Student: The target's only tryptophan sits in a loop at this binding site, next to an aspartate. The protein is a DUF3304 domain-containing protein from Novosphingobium endophyticum, and the binder is a 75-residue minibinder.

Target: MLPVAAFLGSSIPAGACIPPTMDVVNRISSVIVEGEFVISDGGAGAGYIVPKRVKKGKRLTRYEVRWDPHEEEKLQSHEIDCMVSIPESGTSEIFYLFRNSNKMFNIIGRAGR

Starting binder: NRRLITTITDADVAALIRGDEPQRVRTRAEARALVARAYRRLRARGDAGEYQAFILPMFDDDDPSYDVLIVRDSA

Folding the sequences together gives this model.
């Protein structure tokens, strides 16, 4: 029996991702907002952004953000999601948000000030 | 209110590649399988390098799921 793992053609290191282009991120973001990120329940992957400047989309009092708190345990492929790192609570940046059907947001891009 | 895919069809893969709307699956493994299936089709067409895939967690309190989106870079 040939070993199943013999097909190891990937040259990308473990944990590496291929980030999307900023053109794509800009296009699919429903909100682009400069603001402060606050973690409300890190174990549940919950937080929000208090906007300072809304560059795209509707201005809200705050943007409820969700992420998979266990994402780092499951990275196994270079062609899957490019997980945007979750910032420290209190971080002020430009956030690129995708609005899901529950009227909550995923961070799909970040830009420092 | 995106419908959860429980059995992936060729029509679902084609719609994903067209970029009409995200496709929702229950698990990350299913999301990865859907992306892989779409990329096999794109590679057969010779244009896989023009596309990017997103797996977006749709964390819900009781029932997490994943939206899969494939977007053409030049579109």

How do they meet?

Tutor: The binder's second strand lays F54 against target P20, V24 and I28, and L56 against target F98. From a helix, binder R28 pairs with target D68, E71 and D81. Every structure and binding effect here is computed, and none is measured.

Student: Would changing the binder from M to N at position 58, F to Y at 59 and D to K at 73 tighten or loosen its grip?

Tutor: Tighten it, by prediction. Binder F59 only grazes the target, whereas Y59 rests against target R66, W67 and D68, polar surroundings that may suit its hydroxyl. The other two positions keep similar contacts. The pose shifts, so credit is uncertain, but all three substitutions enter the running best.

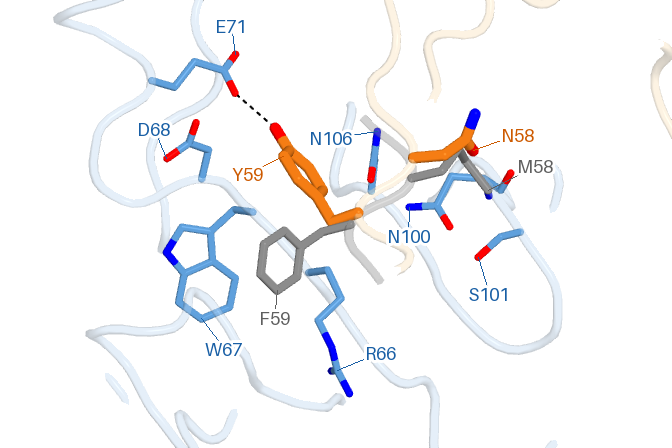
F to Y at 59 and M to N at 58 near target R66, W67, D68 and N100, with old side chains gray, new ones orange and target residues blue. Only one of the repeated predictions is pictured each time, with dashes for its possible hydrogen bonds; a bond that most other predictions lack is treated as absent in the text.

Student: Could R to Y at position 40 with P to V at 57 cost some grip?

Tutor: No, the predicted grip stays about as before. Binder V57 adds contact with target W67 and retains the backbone hydrogen bond to N106, while position 40 stays clear of the target. Neither is kept.

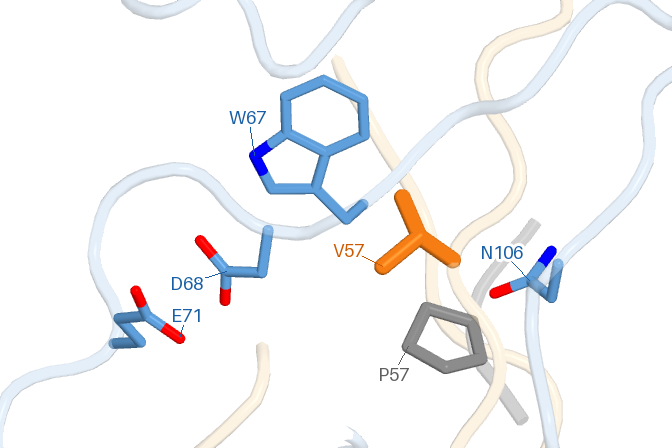
P to V at 57 beside target W67 and N106.

Student: Predict how N to V at position 58 and K to N at 73 affect complex formation.

Tutor: They are predicted to leave it roughly unaffected. Binder V58 leans on target N100 as asparagine does, and position 73 still only brushes the target. The running best stands.

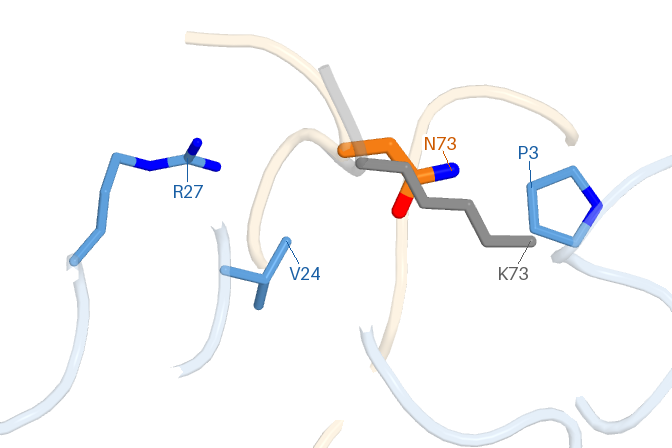
K to N at 73 near target V24 and R27.

Student: What's the effect of R to Y at position 32, F to Y at 54 and V to P at 71?

Tutor: Negative, in the model. Tyrosine lacks the charge that pairs binder R32 with target E79, and binder Y54 loses target I28. Binder P71 still touches target V24, though proline generally suits strands poorly. Any of these could contribute.

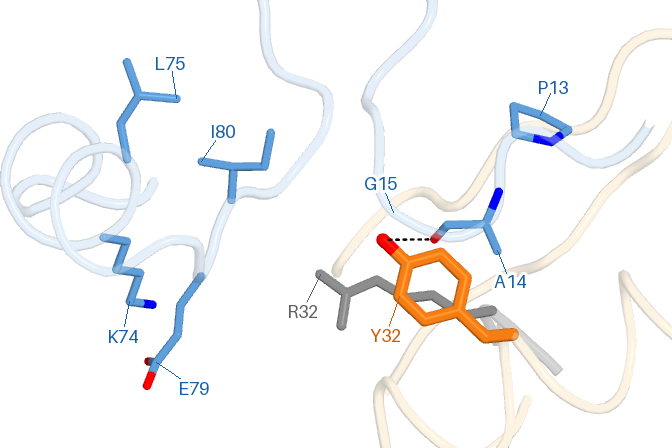
R to Y at 32 near target K74, E79 and I80.

Student: Would R to A at position 40 and N to S at 58 tighten or loosen the grip?

Tutor: They are expected to tighten it. Binder position 58 trades target N100 for N102, which also gains hydrogen bonds from binder R24 and the D63 backbone. A small serine may let this polar patch settle closer, although A40, away from the target, could act indirectly. Both join the running best.

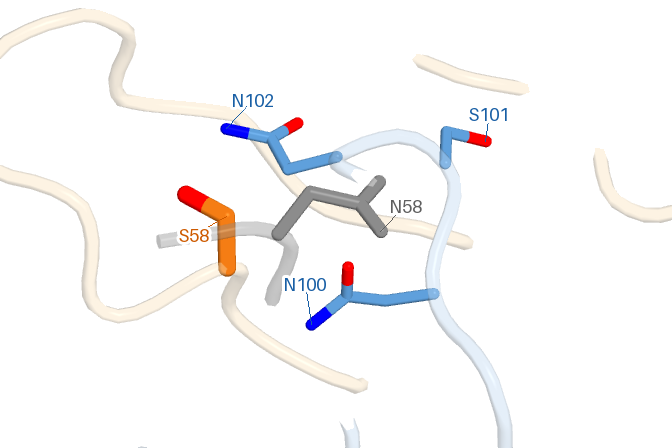
N to S at 58 beside target N100, S101 and N102.

Student: Could N to W at position 1, Y to N at 59 and K to V at 73 cost some grip?

Tutor: Yes, the modelled grip loosens. Without a ring, binder N59 keeps target R66 but loses W67 and D68. Binder position 73 gives up its backbone hydrogen bond to target R27, and W1 finds no lasting contact.

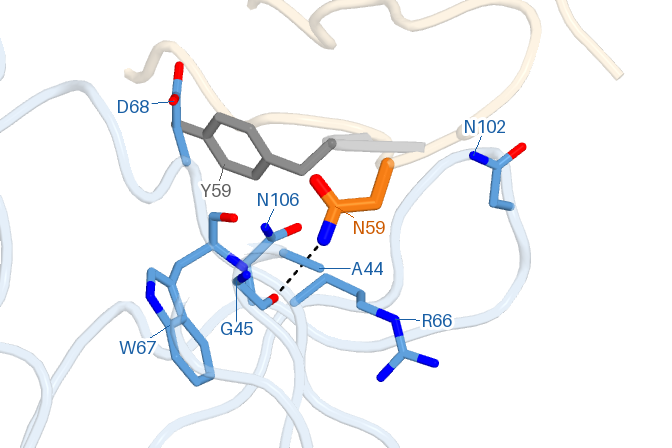
Y to N at 59 near target R66, W67 and D68.

Student: What happens to complex formation with Y to Q at position 39, Y to V at 59, D to M at 60 and R to D at 72?

Tutor: It is predicted to be disfavoured. Binder V59 retains only target D68, again suggesting that the ring's breadth helps. Binder M60 loses the aspartate's hydrogen bond to target N102 and its contact with M104. Binder Q39 stays out of contact, and D72 keeps the backbone bond to target R27.

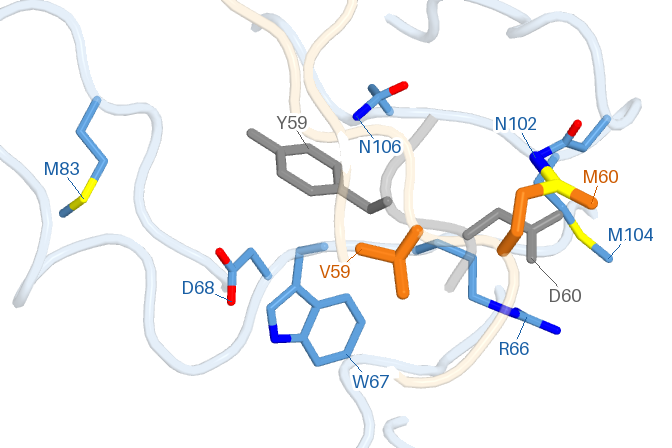
Y to V at 59 and D to M at 60 near target W67, D68, N102 and M104.

Student: How do Y to L at position 39, R to Q at 43 and S to G at 65 affect binding?

Tutor: Neutral, as computed. The first two are off the interface. Glycine removes binder S65's hydrogen bond to target N102, but new bonds to target N100 and S101 may compensate. Nothing carries forward.

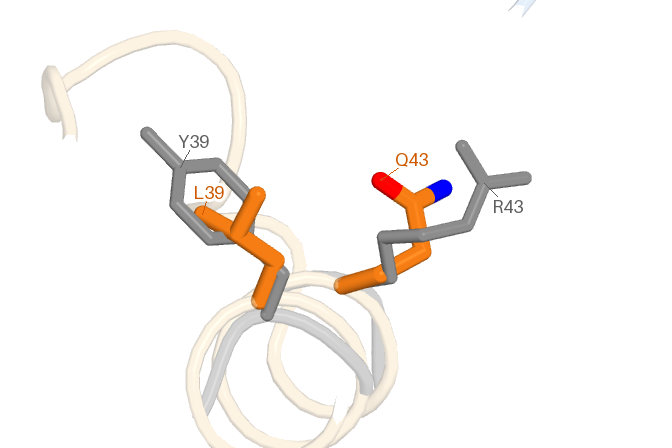
Y to L at 39 and R to Q at 43, with the old binder laid onto the new pose and no target residue close enough to draw.

Student: Would E to Q at position 21, R to Q at 37, Y to R at 39 and A to E at 40 tighten or loosen the grip?

Tutor: Loosen it greatly, the predictions say. None of the original residues touches the target steadily, and binder R39 even gains a hydrogen bond to the target's A16 backbone. The pose shifts and bonds to target S101 and N102 disappear, but local contacts don't explain so large a drop.

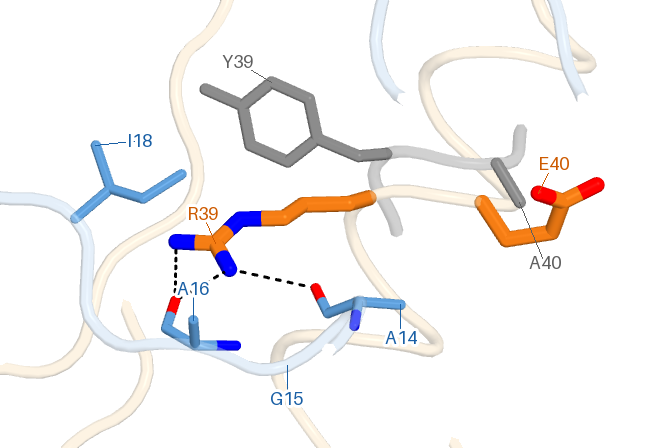
Y to R at 39 and A to E at 40 near target A16 and I18, with the old binder laid onto the new pose.

Student: Could P to D at position 22, F to Q at 54, D to E at 67 and K to R at 73 cost some grip?

Tutor: Yes, the predicted grip loosens sharply. Binder Q54 loses target V24 and I28, plausibly because an amide covers greasy side chains poorly. Binder D22 largely lets go of target F98, and the longer E67 drops the hydrogen bonds to target S101. Binder R73 preserves the backbone bond to target R27.

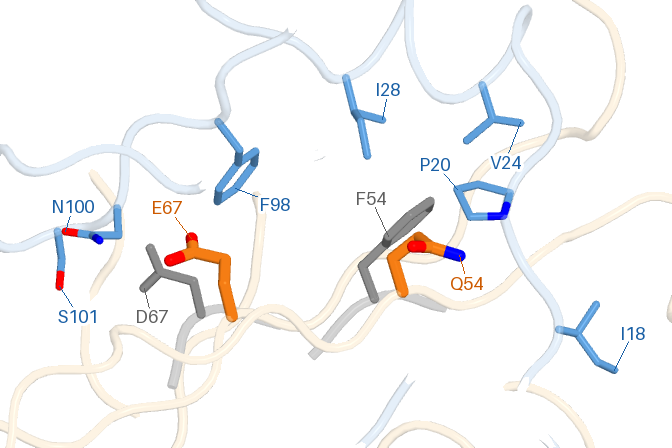
F to Q at 54 and D to E at 67 near target V24, I28, F98 and S101.

Student: Predict complex formation with R to Q at position 2, R to P at 24 and A to F at 40.

Tutor: It should be disfavoured. Binder R2 and R24 hydrogen-bond to target S101 and N102 respectively, and none of the replacements makes a steady contact. Proline may also disturb the first strand.

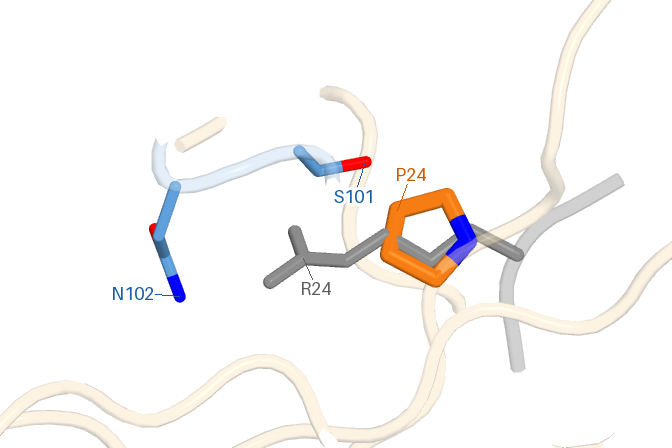
R to P at 24 near target S101 and N102.

Student: What's the effect of Q to N at position 52, P to V at 57, S to N at 58 and I to L at 70?

Tutor: Positive, by prediction, and all four enter the running best. The shorter binder N52 hydrogen-bonds to the target backbone at T21 instead of I18, and adds contact with V24. Binder V57, which has the backbone NH that proline lacks, touches target W67 and bonds to N100 as well as N106. Binder N58 makes only glancing contact, and L70 none. In the shifted pose, binder R28 gains salt bridges to target D68 and D81. Valine at 57 brought no gain earlier, so the combination may matter.

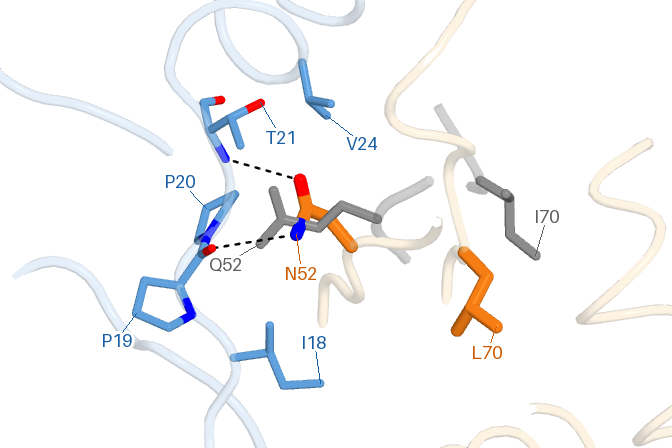
Q to N at 52 and I to L at 70, with target I18, P20, T21 and V24.

Student: Would R to M at position 32, F to Y at 54, L to D at 56 and N to V at 58 tighten or loosen the grip?

Tutor: The prediction is far looser, with no reliable placement of the binder, so the new contacts are unknown. Methionine cannot replace binder R32's salt bridge to target D81, and aspartate would put a charge where binder L56 meets target F98. Both are plausible causes.

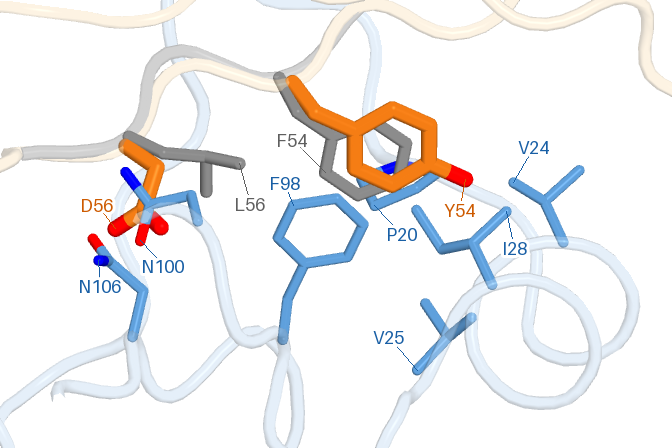
F to Y at 54 and L to D at 56 near target V24, I28 and F98, with the variant laid onto the earlier design's pose.

Student: Could N to H at position 52 and N to D at 58 cost some grip?

Tutor: Yes, a great deal in the model. Binder D58 gains hydrogen bonds to target N100, S101 and N102, and binder H52 trades its bond to the target's T21 backbone for one to D81. However, binder R28 and R32 both lose their salt bridges to D81, which may outweigh the gains.

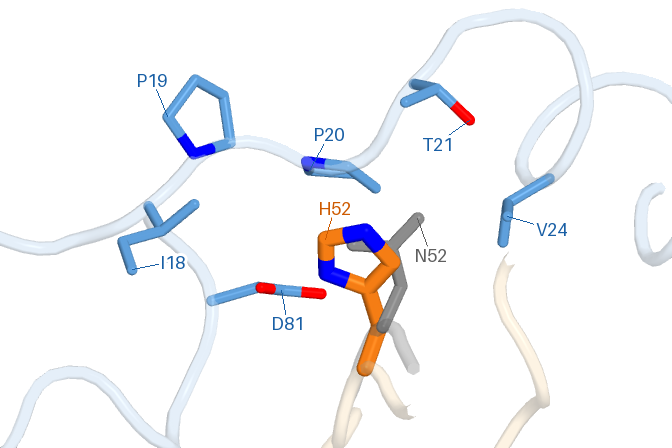
N to H at 52 near target T21, V24 and D81.

Student: How does complex formation fare with R to Q at position 32, Y to H at 66 and R to L at 72?

Tutor: It is predicted to be strongly disfavoured. Binder Q32 has a hydrogen bond to target E79 in place of the D81 salt bridge. Target D68 loses its bonds to binder positions 66 and 28. Binder L72 keeps the backbone bond to target R27, so the acidic patch is the likelier trouble.

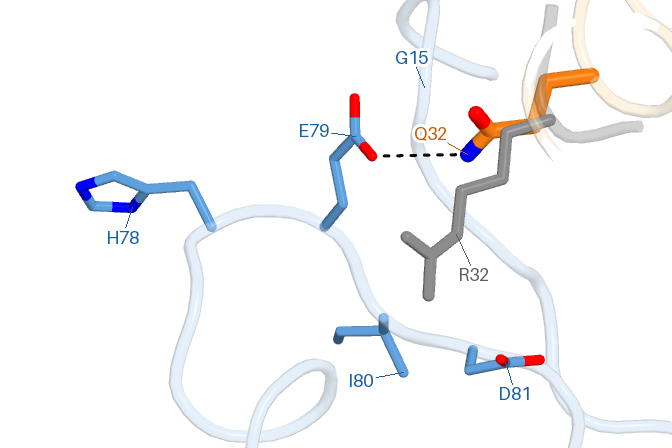
R to Q at 32 near target H78, E79 and D81.

Student: A verdict on N to W at position 52, F to L at 54, I to H at 55 and N to Y at 58?

Tutor: Negative, as modelled. Binder W52 covers target P20, V24 and I28, while L54 retains only target I108. Binder H55 bonds to target D81, and Y58 lies against target N100, S101 and M104. Despite this added contact, both arginines again lose D81.

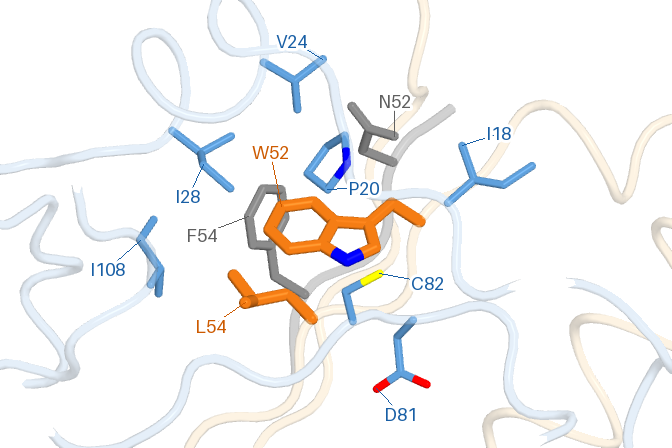
N to W at 52 and F to L at 54 among target P20, V24, I28, D81 and I108.

Student: Would R to E at position 24, L to K at 56 and R to H at 72 tighten or loosen the grip?

Tutor: It is expected to loosen substantially. Binder K56 still touches target F98 but forms a salt bridge with D81, perhaps displacing binder R28 and R32, which both lose theirs. Binder E24 has no steady contact, and H72 keeps the backbone bond to target R27.

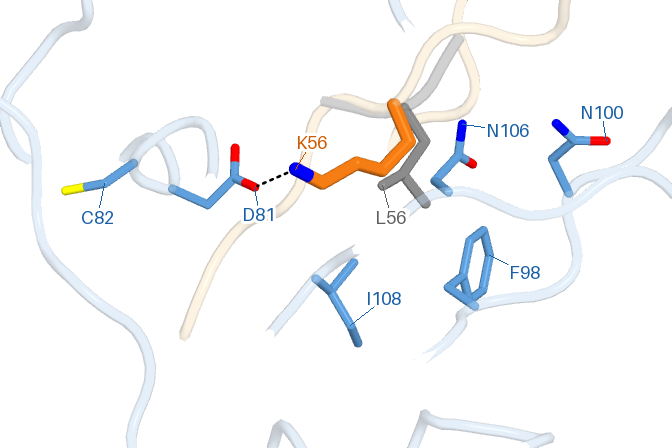
L to K at 56 near target D81, F98 and N106.

Student: Which design comes out best overall?

Tutor: The variant that introduces N52, V57, N58 and L70 while inheriting A40, Y59 and K73. It is predicted to bind far better than the start, with a confidently modelled interface.

Final binder: NRRLITTITDADVAALIRGDEPQRVRTRAEARALVARAYARLRARGDAGEYNAFILVNYDDDDPSYDVLLVRKSA

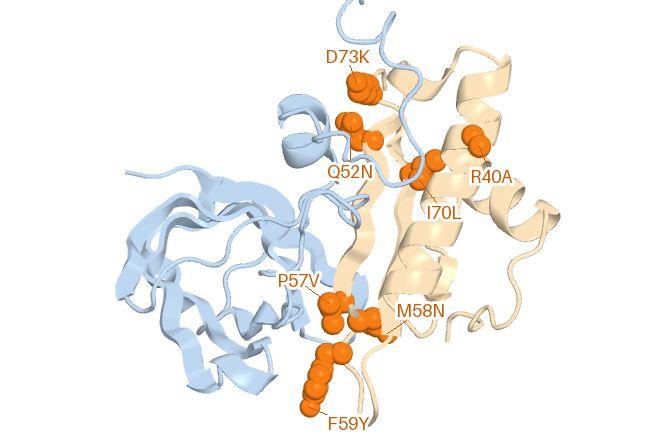
The whole final complex, with the target pale blue, the binder pale orange and side chains that differ from the start as orange spheres.

Student: So what does this target want?

Tutor: Substitutions come in groups, so individual roles are inferences. The predictions favour a hydrophobic strand, with binder F54 on target P20, V24, I28 and I108, and L56 on target F98. Binder V71 helps cover target V24 and I28. They also favour binder arginines at 28 and 32 facing target D81, with R28 and Y66 engaging target D68.

Around that core, they favour a small amide at binder position 52, an aromatic ring at 59 by target R66, and backbone hydrogen bonds from binder 57 to target N100 and N106 and from binder 72 and 73 to target R27. Binder position 58 accepts several small, uncharged side chains.

Avoid polar replacements at binder 54, charges at 56, removing R32, and new contacts with target D81 that come at the arginines' expense.